Scientist: The binder covers a strand of the target, a deaminase domain-containing protein from Aquimarina, and the helix beside it.

Target: MQRVSTRSDIYEQSKIFPKERLKEFKKSFGKRNLASIKGNVGNKKYSGKIRRSGDEFEGNPIFDTYKVDKQGNIDVDGAWSREWDTEYVMLSEIAQSKGAVKGGVYPKVKGEIIISSELPYCVSCQGVIQDFSDMFPNLDVILIDGLR

Starting minibinder: QRLSERRVVGEAVLPSGRRVRLEVDENGRAVARRVDTDEIIAEALPASSFRMLNGRIPMISFPNNPRLQ

Predicted structure:
Amino acid sequence: MQRVSTRSDIYEQSKIFPKERLKEFKKSFGKRNLASIKGNVGNKKYSGKIRRSGDEFEGNPIFDTYKVDKQGNIDVDGAWSREWDTEYVMLSEIAQSKGAVKGGVYPKVKGEIIISSELPYCVSCQGVIQDFSDMFPNLDVILIDGLR
Amino acid sequence: QRLSERRVVGEAVLPSGRRVRLEVDENGRAVARRVDTDEIIAEALPASSFRMLNGRIPMISFPNNPRLQ
């Protein structure tokens, strides 16, 4: 059974993926980010499943976000909350799975994750990633963006 | 002549002490590789930029749409 390597699928989707998204999400193509996390955090594995922005994190907030506009300006007119960004939600869920709370530091959590994003990380998500890395100082984090 | 070398275009040391490098092959495919095991941990085309976020988080950016959200 060949479900094709994840790297090959992402590359081919970067070439033909807009066509498939257009068939299903014609009017919304390009508006929602696609991202994934692959690796492990402690004994929990993450397969690299593609996730679309717009989900809501369920639980008490663990990380802070900023309102950011399209140009990266913080707290200006036209800026919007980034609590539905894919990276925010995915990292909040990982932290929650480890029982983490805002401001906590958990050096016993180890592993390595690759966070991949179709679009560039905005300034708010870069802050979330930095706080996540500070929270898990012995977890290797590698970022990839611009894959669209 | 037909054998190509992967070019190293960036490198980072992770908190664990492990090394990751960004390589580009003859076809322009960019990969992030863990140095000690040769494992490819990320790949994409075309070649990209490489920087450190917060001095310790390697970020590999491909030149697609840098400011769209």
């Amino acid at each position: 059974m060949q479900r094709v390597s994840t790297r090959s699928d992402i590359y081919e989707q970067s070439k033909i993926f807009p066509k498939e998204r257009l068939k299903e999400f014609k009017k919304s193509f390009g508006k929602r980010n696609l991202a994934s996390i692959k690796g492990n955090v402690g004994n929990k594995k993450y397969s690299g499943k593609i996730r679309r922005s717009g989900d809501e994190f369920e639980g008490n907030p663990i990380f802070d976000t900023y309102k950011v506009d399209k140009q990266g300006n913080i707290d200006v007119d036209g800026a919007w909350s980034r609590e539905w960004d894919t990276e925010y939600v995915m990292l909040s869920e990982i932290a929650q799975s480890k029982g983490a709370v805002k401001g906590g530091v958990y050096p016993k959590v180890k592993g390595e994750i690759i966070i991949s994003s179709e679009l560039p990380y905005c300034v708010s998500c870069q802050g979330v990633i930095q706080d996540f890395s500070d929270m898990f100082p012995n977890l290797d984090v590698i970022l990839i963006d611009g894959l669209r | 002549q037909r054998l190509s070398e992967r070019r190293v275009v960036g490198e980072a040391v992770l908190p664990s002490g492990r090394r990751v490098r960004l390589e580009v092959d003859e076809n322009g495919r960019a990969v992030a590789r863990r140095v000690d095991t040769d494992e490819i941990i990320a790949e994409a085309l075309p070649a990209s930029s490489f920087r450190m976020l917060n001095g310790r988080i390697p970020m590999i950016s491909f030149p697609n749409n840098p400011r769209l959200q």

What holds them together?

Colleague: Binder residues 58 to 62 pair backbones with the target strand around Leu143 and Asp145, flanked by hydrophobic contacts and salt bridges. All structures and binding effects here are computed and would need experimental confirmation.

Scientist: Take the binder edits glutamate 43 to glutamine, isoleucine 57 to methionine and proline 58 to serine. Glu43 pairs with target Arg7, Ile57 nestles among target Ile129, Ser133, Val141 and Leu143, and Pro58 meets target Ile142 and Leu143. Is the variant predicted to attach better?

Colleague: No, less well, and it has no reliable pose. Disturbing a salt bridge and two hydrophobic contacts together may be too much.

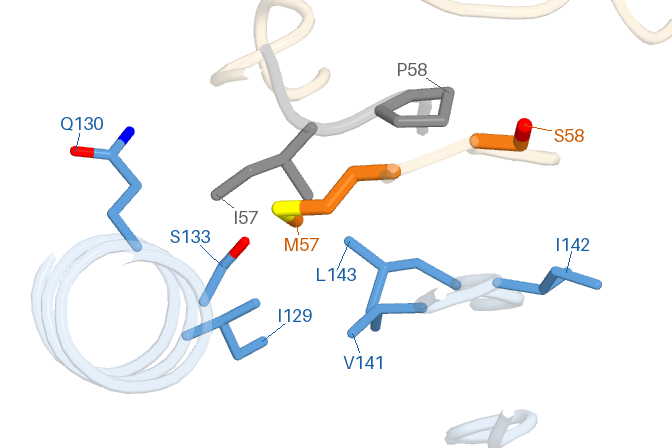
Isoleucine 57 to methionine and proline 58 to serine near target Ile129, Ile142 and Leu143, with old side chains gray, new ones orange and target residues blue. Here and below, any dashes link polar atoms that lie close in one sampled model; only those that persist from model to model count as bonds in the text.

Scientist: Which way does predicted affinity shift with alanine 42 to arginine and arginine 56 to glutamine? Ala42 grazes target Ile144, while Arg56 bonds with target Ser133, Asp134 and Pro137.

Colleague: Downward, with the placement uncertain. Glutamine cannot keep the salt bridge to Asp134, and a bulky Arg42 may crowd Ile144.

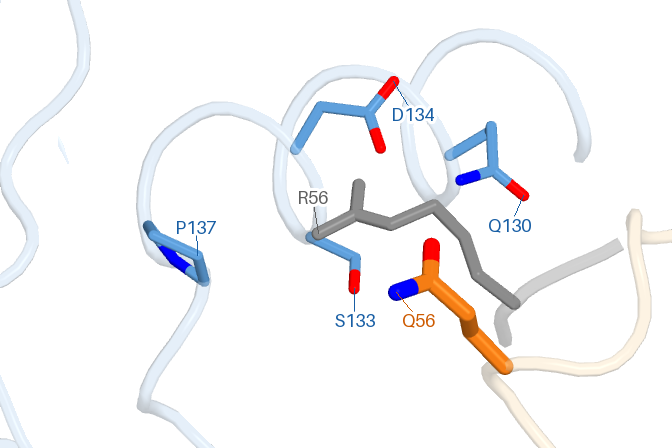
Arginine 56 to glutamine, beside target Ser133, Asp134 and Pro137.

Scientist: Are leucine 45 to proline, methionine 59 to isoleucine and asparagine 65 to aspartate tolerated? Only Met59 has steady contacts, with target Tyr121 and Leu143.

Colleague: Yes, and predicted affinity improves greatly, making this the baseline. Ile59 touches only Leu143, but the binder shifts: its Phe62 gains a backbone bond to target Leu147, and its Leu68 reaches target Phe29. Isoleucine suits strands and proline stiffens loops, which may help, though no edit can be singled out.

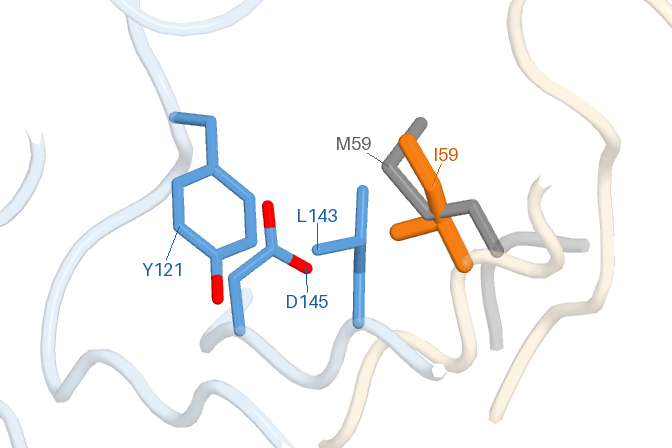
Methionine 59 to isoleucine, near target Tyr121 and Leu143.

Scientist: Is binding gained or reduced with arginine 34 to serine and leucine 53 to arginine? Arg34 pairs with target Glu112, and Leu53 lies against target Gln126, Ile129, Gln130 and Leu143.

Colleague: Greatly reduced, by prediction, and no convincing pose emerges. A charge at 53 probably suits that partly hydrophobic patch poorly, though the salt bridge goes too.

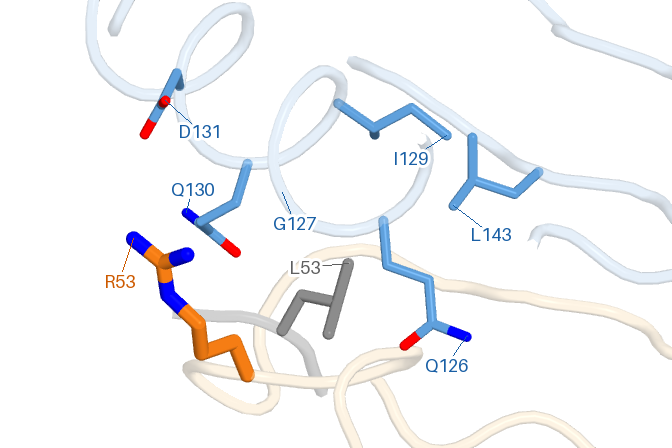
Leucine 53 to arginine, near target Gln126, Ile129, Gln130 and Leu143.

Scientist: What direction do leucine 53 to valine, isoleucine 57 to histidine and serine 61 to threonine take? The first two sit against the target helix, and Ser61 contacts target Asp145 and Leu147.

Colleague: Downward in modelled binding. His57 hydrogen-bonds to Ser133 but leaves Val141, Val53 loses Ile129 and Gln130, and Thr61 loses Leu147. The pose shifts, and the new bond apparently cannot offset the thinner packing.

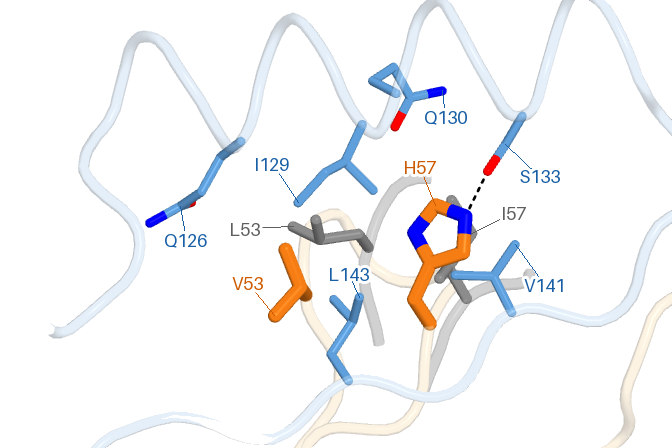
Leucine 53 to valine and isoleucine 57 to histidine, near target Ile129, Ser133 and Val141.

Scientist: Does the binder attach better after arginine 29 to tyrosine and arginine 34 to tyrosine? Arg29 has no steady partner, and Arg34 has its bridge to target Glu112.

Colleague: Yes, it is predicted to, and this becomes the baseline. Tyr29 stays clear, while Tyr34 and binder Ile41 now rest against target Ile142. Covering that hydrophobic side chain plausibly outweighs the lost bridge.

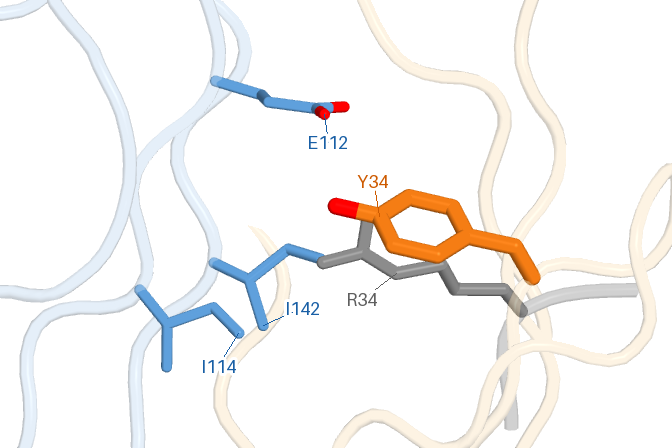
Arginine 34 to tyrosine, near target Glu112, Ile114 and Ile142.

Scientist: Where do serine 48 to alanine and phenylalanine 50 to tyrosine move affinity? Neither position steadily touches the target.

Colleague: Downward; affinity likely drops. Both remain out of contact, and binder Pro15 gains target Pro137, which doesn't explain the decline.

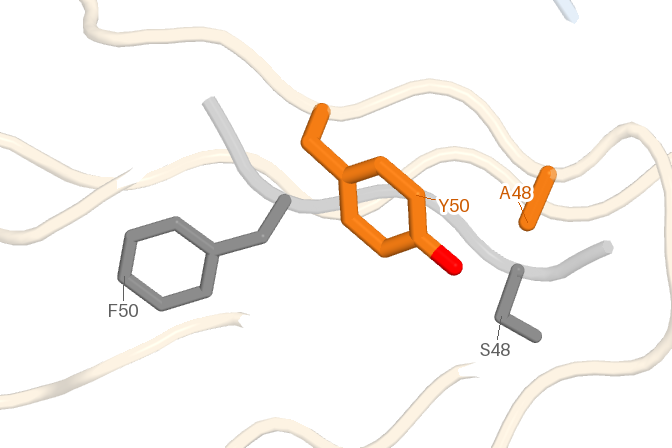
Serine 48 to alanine and phenylalanine 50 to tyrosine, with no target residue close enough to draw.

Scientist: Are asparagine 54 to leucine, isoleucine 57 to methionine and aspartate 65 to lysine tolerated? Asn54 hydrogen-bonds to target Gln130, Ile57 lies between the target's helix and strand, and Asp65 has no steady partner.

Colleague: No, predicted affinity falls sharply, and the pose is unresolved. Leucine's side chain cannot make that hydrogen bond, and flexible methionine may fit poorly, but their shares are unknown.

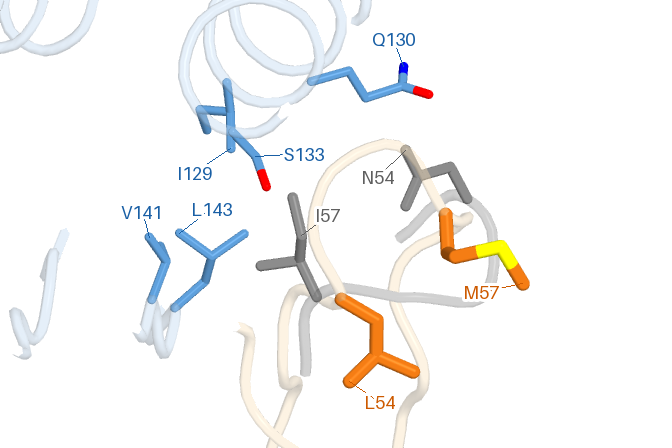
Asparagine 54 to leucine and isoleucine 57 to methionine near target Gln130 and Ile129, with the variant overlaid on the earlier pose.

Scientist: Is binding gained or reduced with glutamate 43 to leucine, isoleucine 57 to threonine and asparagine 64 to serine? Glu43 now lacks a steady partner, Ile57 sits as before, and Asn64 touches target Leu147 and Arg148.

Colleague: Neither; it is predicted to stay about level, so the baseline stands. Thr57 loses target Ile129 and Ser133. However, Ser64 bonds to Leu147's backbone and binder Ile59 gains target Tyr121 and Asp145, perhaps compensating.

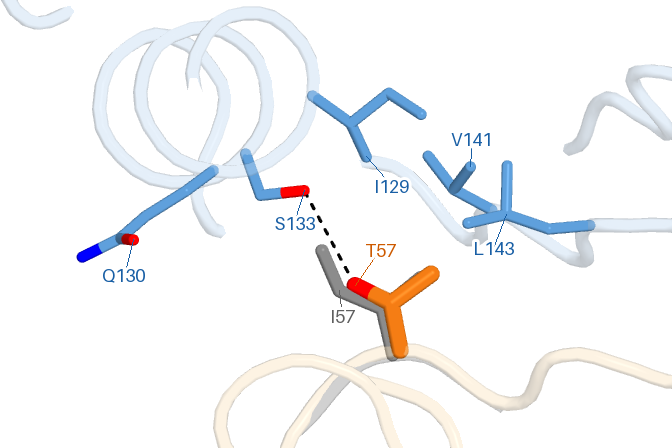
Isoleucine 57 to threonine, among target Ile129, Ser133, Val141 and Leu143.

Scientist: Which direction follows leucine 14 to glutamine, arginine 51 to aspartate and leucine 68 to glycine? Leu14 covers target Asp140 and Ile142, Arg51 brushes target Asp145, and Leu68 has no stable contact.

Colleague: Steeply downward in the prediction, with a shifted pose. Gln14 bonds to target Val141's backbone but leaves Ile142. Losing that hydrophobic cover may be costly, as may putting an acid at 51, near Asp145.

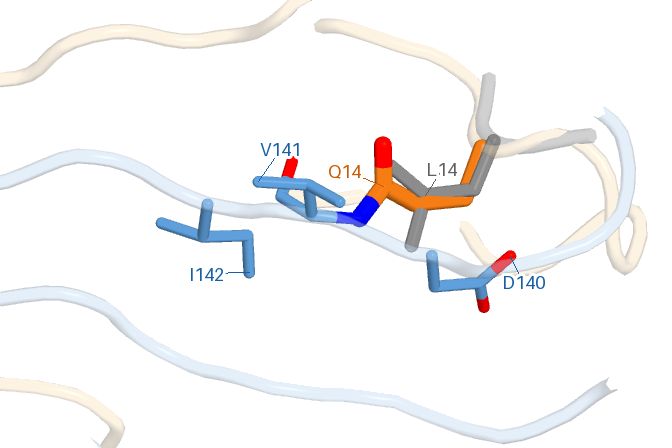
Leucine 14 to glutamine, beside target Asp140, Val141 and Ile142.

Scientist: Does attachment improve with proline 15 to phenylalanine, leucine 53 to methionine and phenylalanine 62 to methionine? Pro15 touches target Asn138 and Asp140, Leu53 the target helix, and Phe62 target Ile144.

Colleague: No, it is expected to weaken. Phe15 reaches target Pro137, and Met62 keeps the strand pairing and adds target Thr6. But Met53 and binder Ile57 both lose target Ile129, so a looser hold on the helix may be responsible.

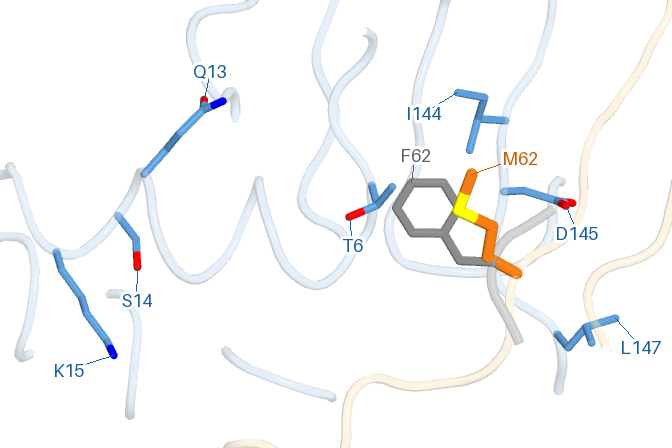
Phenylalanine 62 to methionine, near target Thr6, Ile144 and Leu147.

Scientist: How does affinity shift with glutamate 26 to arginine and tyrosine 29 to arginine? Neither has a steady target partner.

Colleague: In neither direction; it is likely about unchanged, and the baseline stays. Both arginines remain out of contact, which hints that Tyr34 mattered more than Tyr29 in the earlier gain.

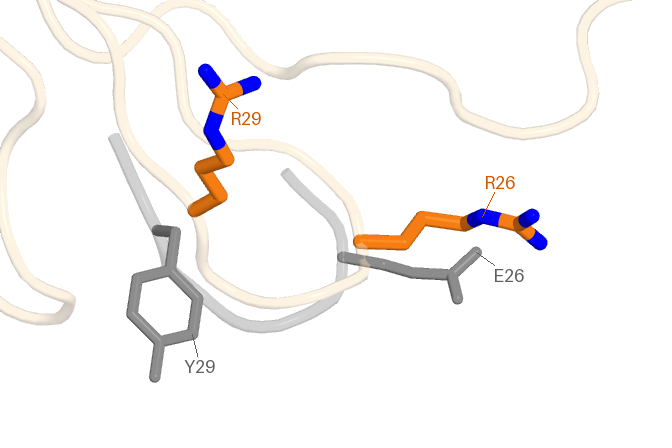
Glutamate 26 to arginine and tyrosine 29 to arginine, with the old binder overlaid on the new pose and no target residue close enough to draw.

Scientist: Are arginine 18 to proline, glutamate 43 to glutamine and isoleucine 57 to valine tolerated? Arg18 pairs with target Glu112, Glu43 is unpaired, and Ile57 spans the target's helix and strand.

Colleague: No, predicted affinity is lost, and the binder shifts. Pro18 only skims target Asp140, and Val57 loses target Ile129 and Ser133. Thr57 loses those too in a variant that holds level, so removing Arg18's bridge or straining its strand with proline may matter here.

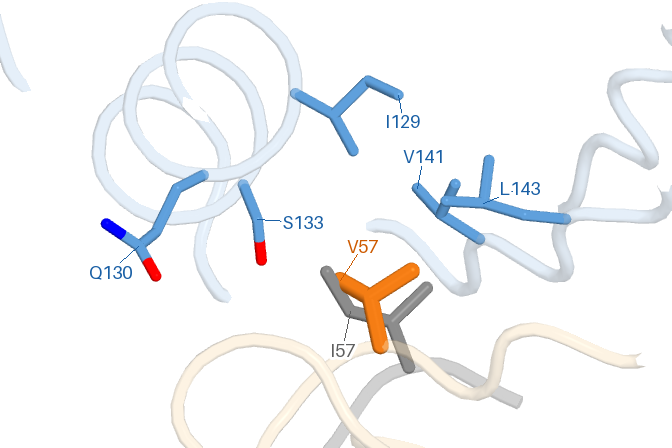
Isoleucine 57 to valine, among target Ile129, Ser133, Val141 and Leu143.

Scientist: Is binding gained or reduced with arginine 18 to aspartate and glutamine 69 to asparagine? Arg18 has that same bridge, and Gln69 makes no steady contact.

Colleague: Reduced, in the model. The pose moves and Asp18 pairs with target Arg3, but it also sits near target Glu112 and Asp140, where like charges probably repel.

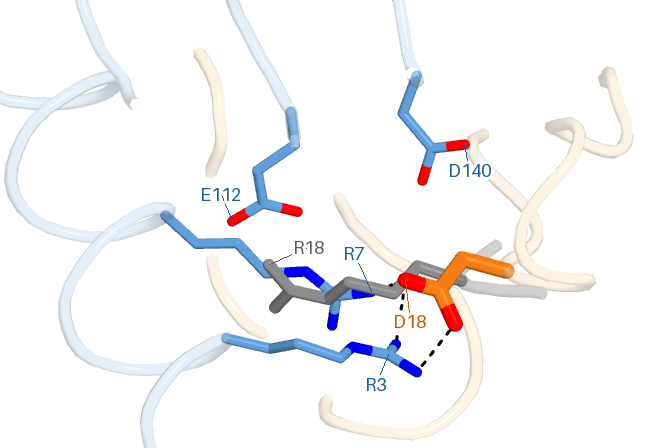
Arginine 18 to aspartate, near target Arg3, Glu112 and Asp140.

Scientist: What direction comes with tyrosine 29 to arginine, alanine 44 to glycine and serine 48 to alanine? None steadily contacts the target.

Colleague: Upward; predicted binding improves, giving a new baseline. The edited residues stay clear, but binder Glu43, Ile60 and Pro63 gain target Arg3, Ile144 and Leu147, respectively. The effect seems indirect. Only Gly44 is absent from the earlier variants, though it may depend on its companions.

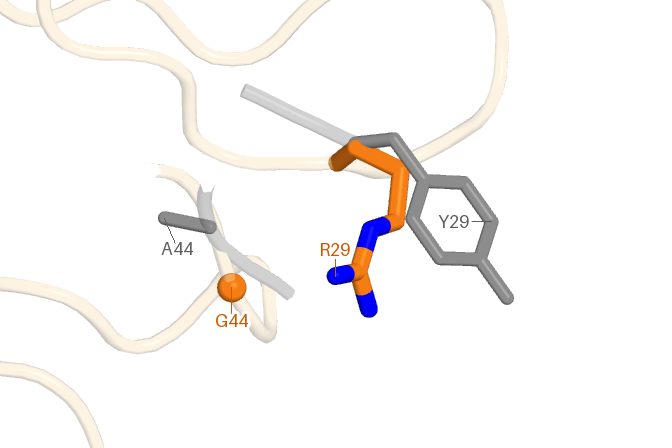
Tyrosine 29 to arginine and alanine 44 to glycine, with no target residue close enough to draw.

Scientist: Does the binder attach better after proline 15 to arginine, isoleucine 60 to valine and leucine 68 to proline? Pro15 touches target Asn138 and Asp140, Ile60 target Ile144, and Leu68 now target Arg7, Tyr11 and Phe29.

Colleague: No, about as before by prediction, so the baseline stays. Arg15 bonds to target Ser133 and nearby backbone, and Val60 keeps the strand pairing. Pro68 retains only Tyr11, and binder Ile57 loses target Ile129, so gains and losses may cancel.

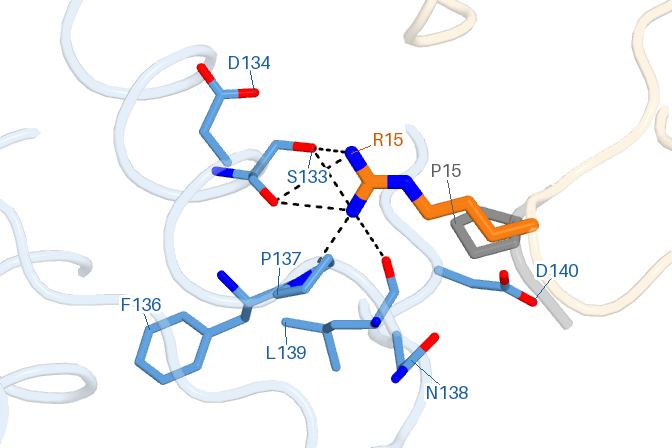
Proline 15 to arginine, beside target Ser133, Phe136, Pro137 and Leu139.

Scientist: Which design comes out best?

Colleague: The one carrying Tyr34, Gly44, Pro45, Ala48, Ile59 and Asp65, with position 29 back to arginine. It has a confidently modelled interface and is predicted to bind far better than the start.

Final design: QRLSERRVVGEAVLPSGRRVRLEVDENGRAVARYVDTDEIIAEGPPAASFRMLNGRIPIISFPNDPRLQ

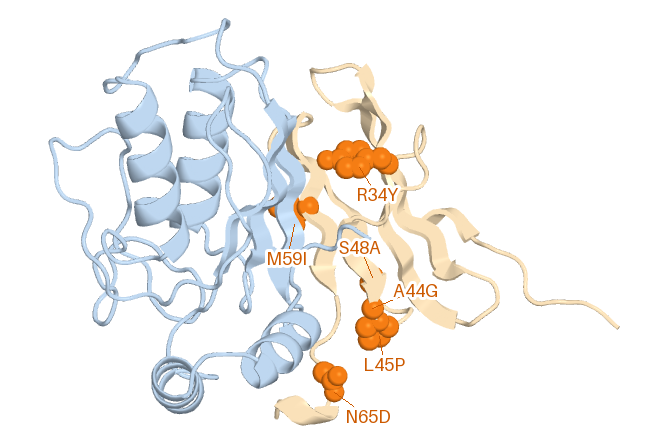
The final complex, with the target pale blue, the binder pale orange and side chains that differ from the start as orange spheres.

Scientist: What does this target want from a binder?

Colleague: The predictions favor a binder strand, residues 58 to 62, paired with the target backbone from Leu143 to Leu147. They favor hydrophobic cover on both sides: binder Leu14, Val20, Tyr34 and Ile41 over target Ile142, and binder Leu53 and Ile57 against target Ile129. At the rim, they favor binder Arg18 facing target Glu112, Arg56 facing target Asp134, and Asn54 beside target Gln130.

They lean against a charge at binder position 53, a polar residue at 14, methionine at 57, and aspartate or proline at 18. Since the edits come in groups, these preferences are inferences, and even positions away from the target can change predicted binding.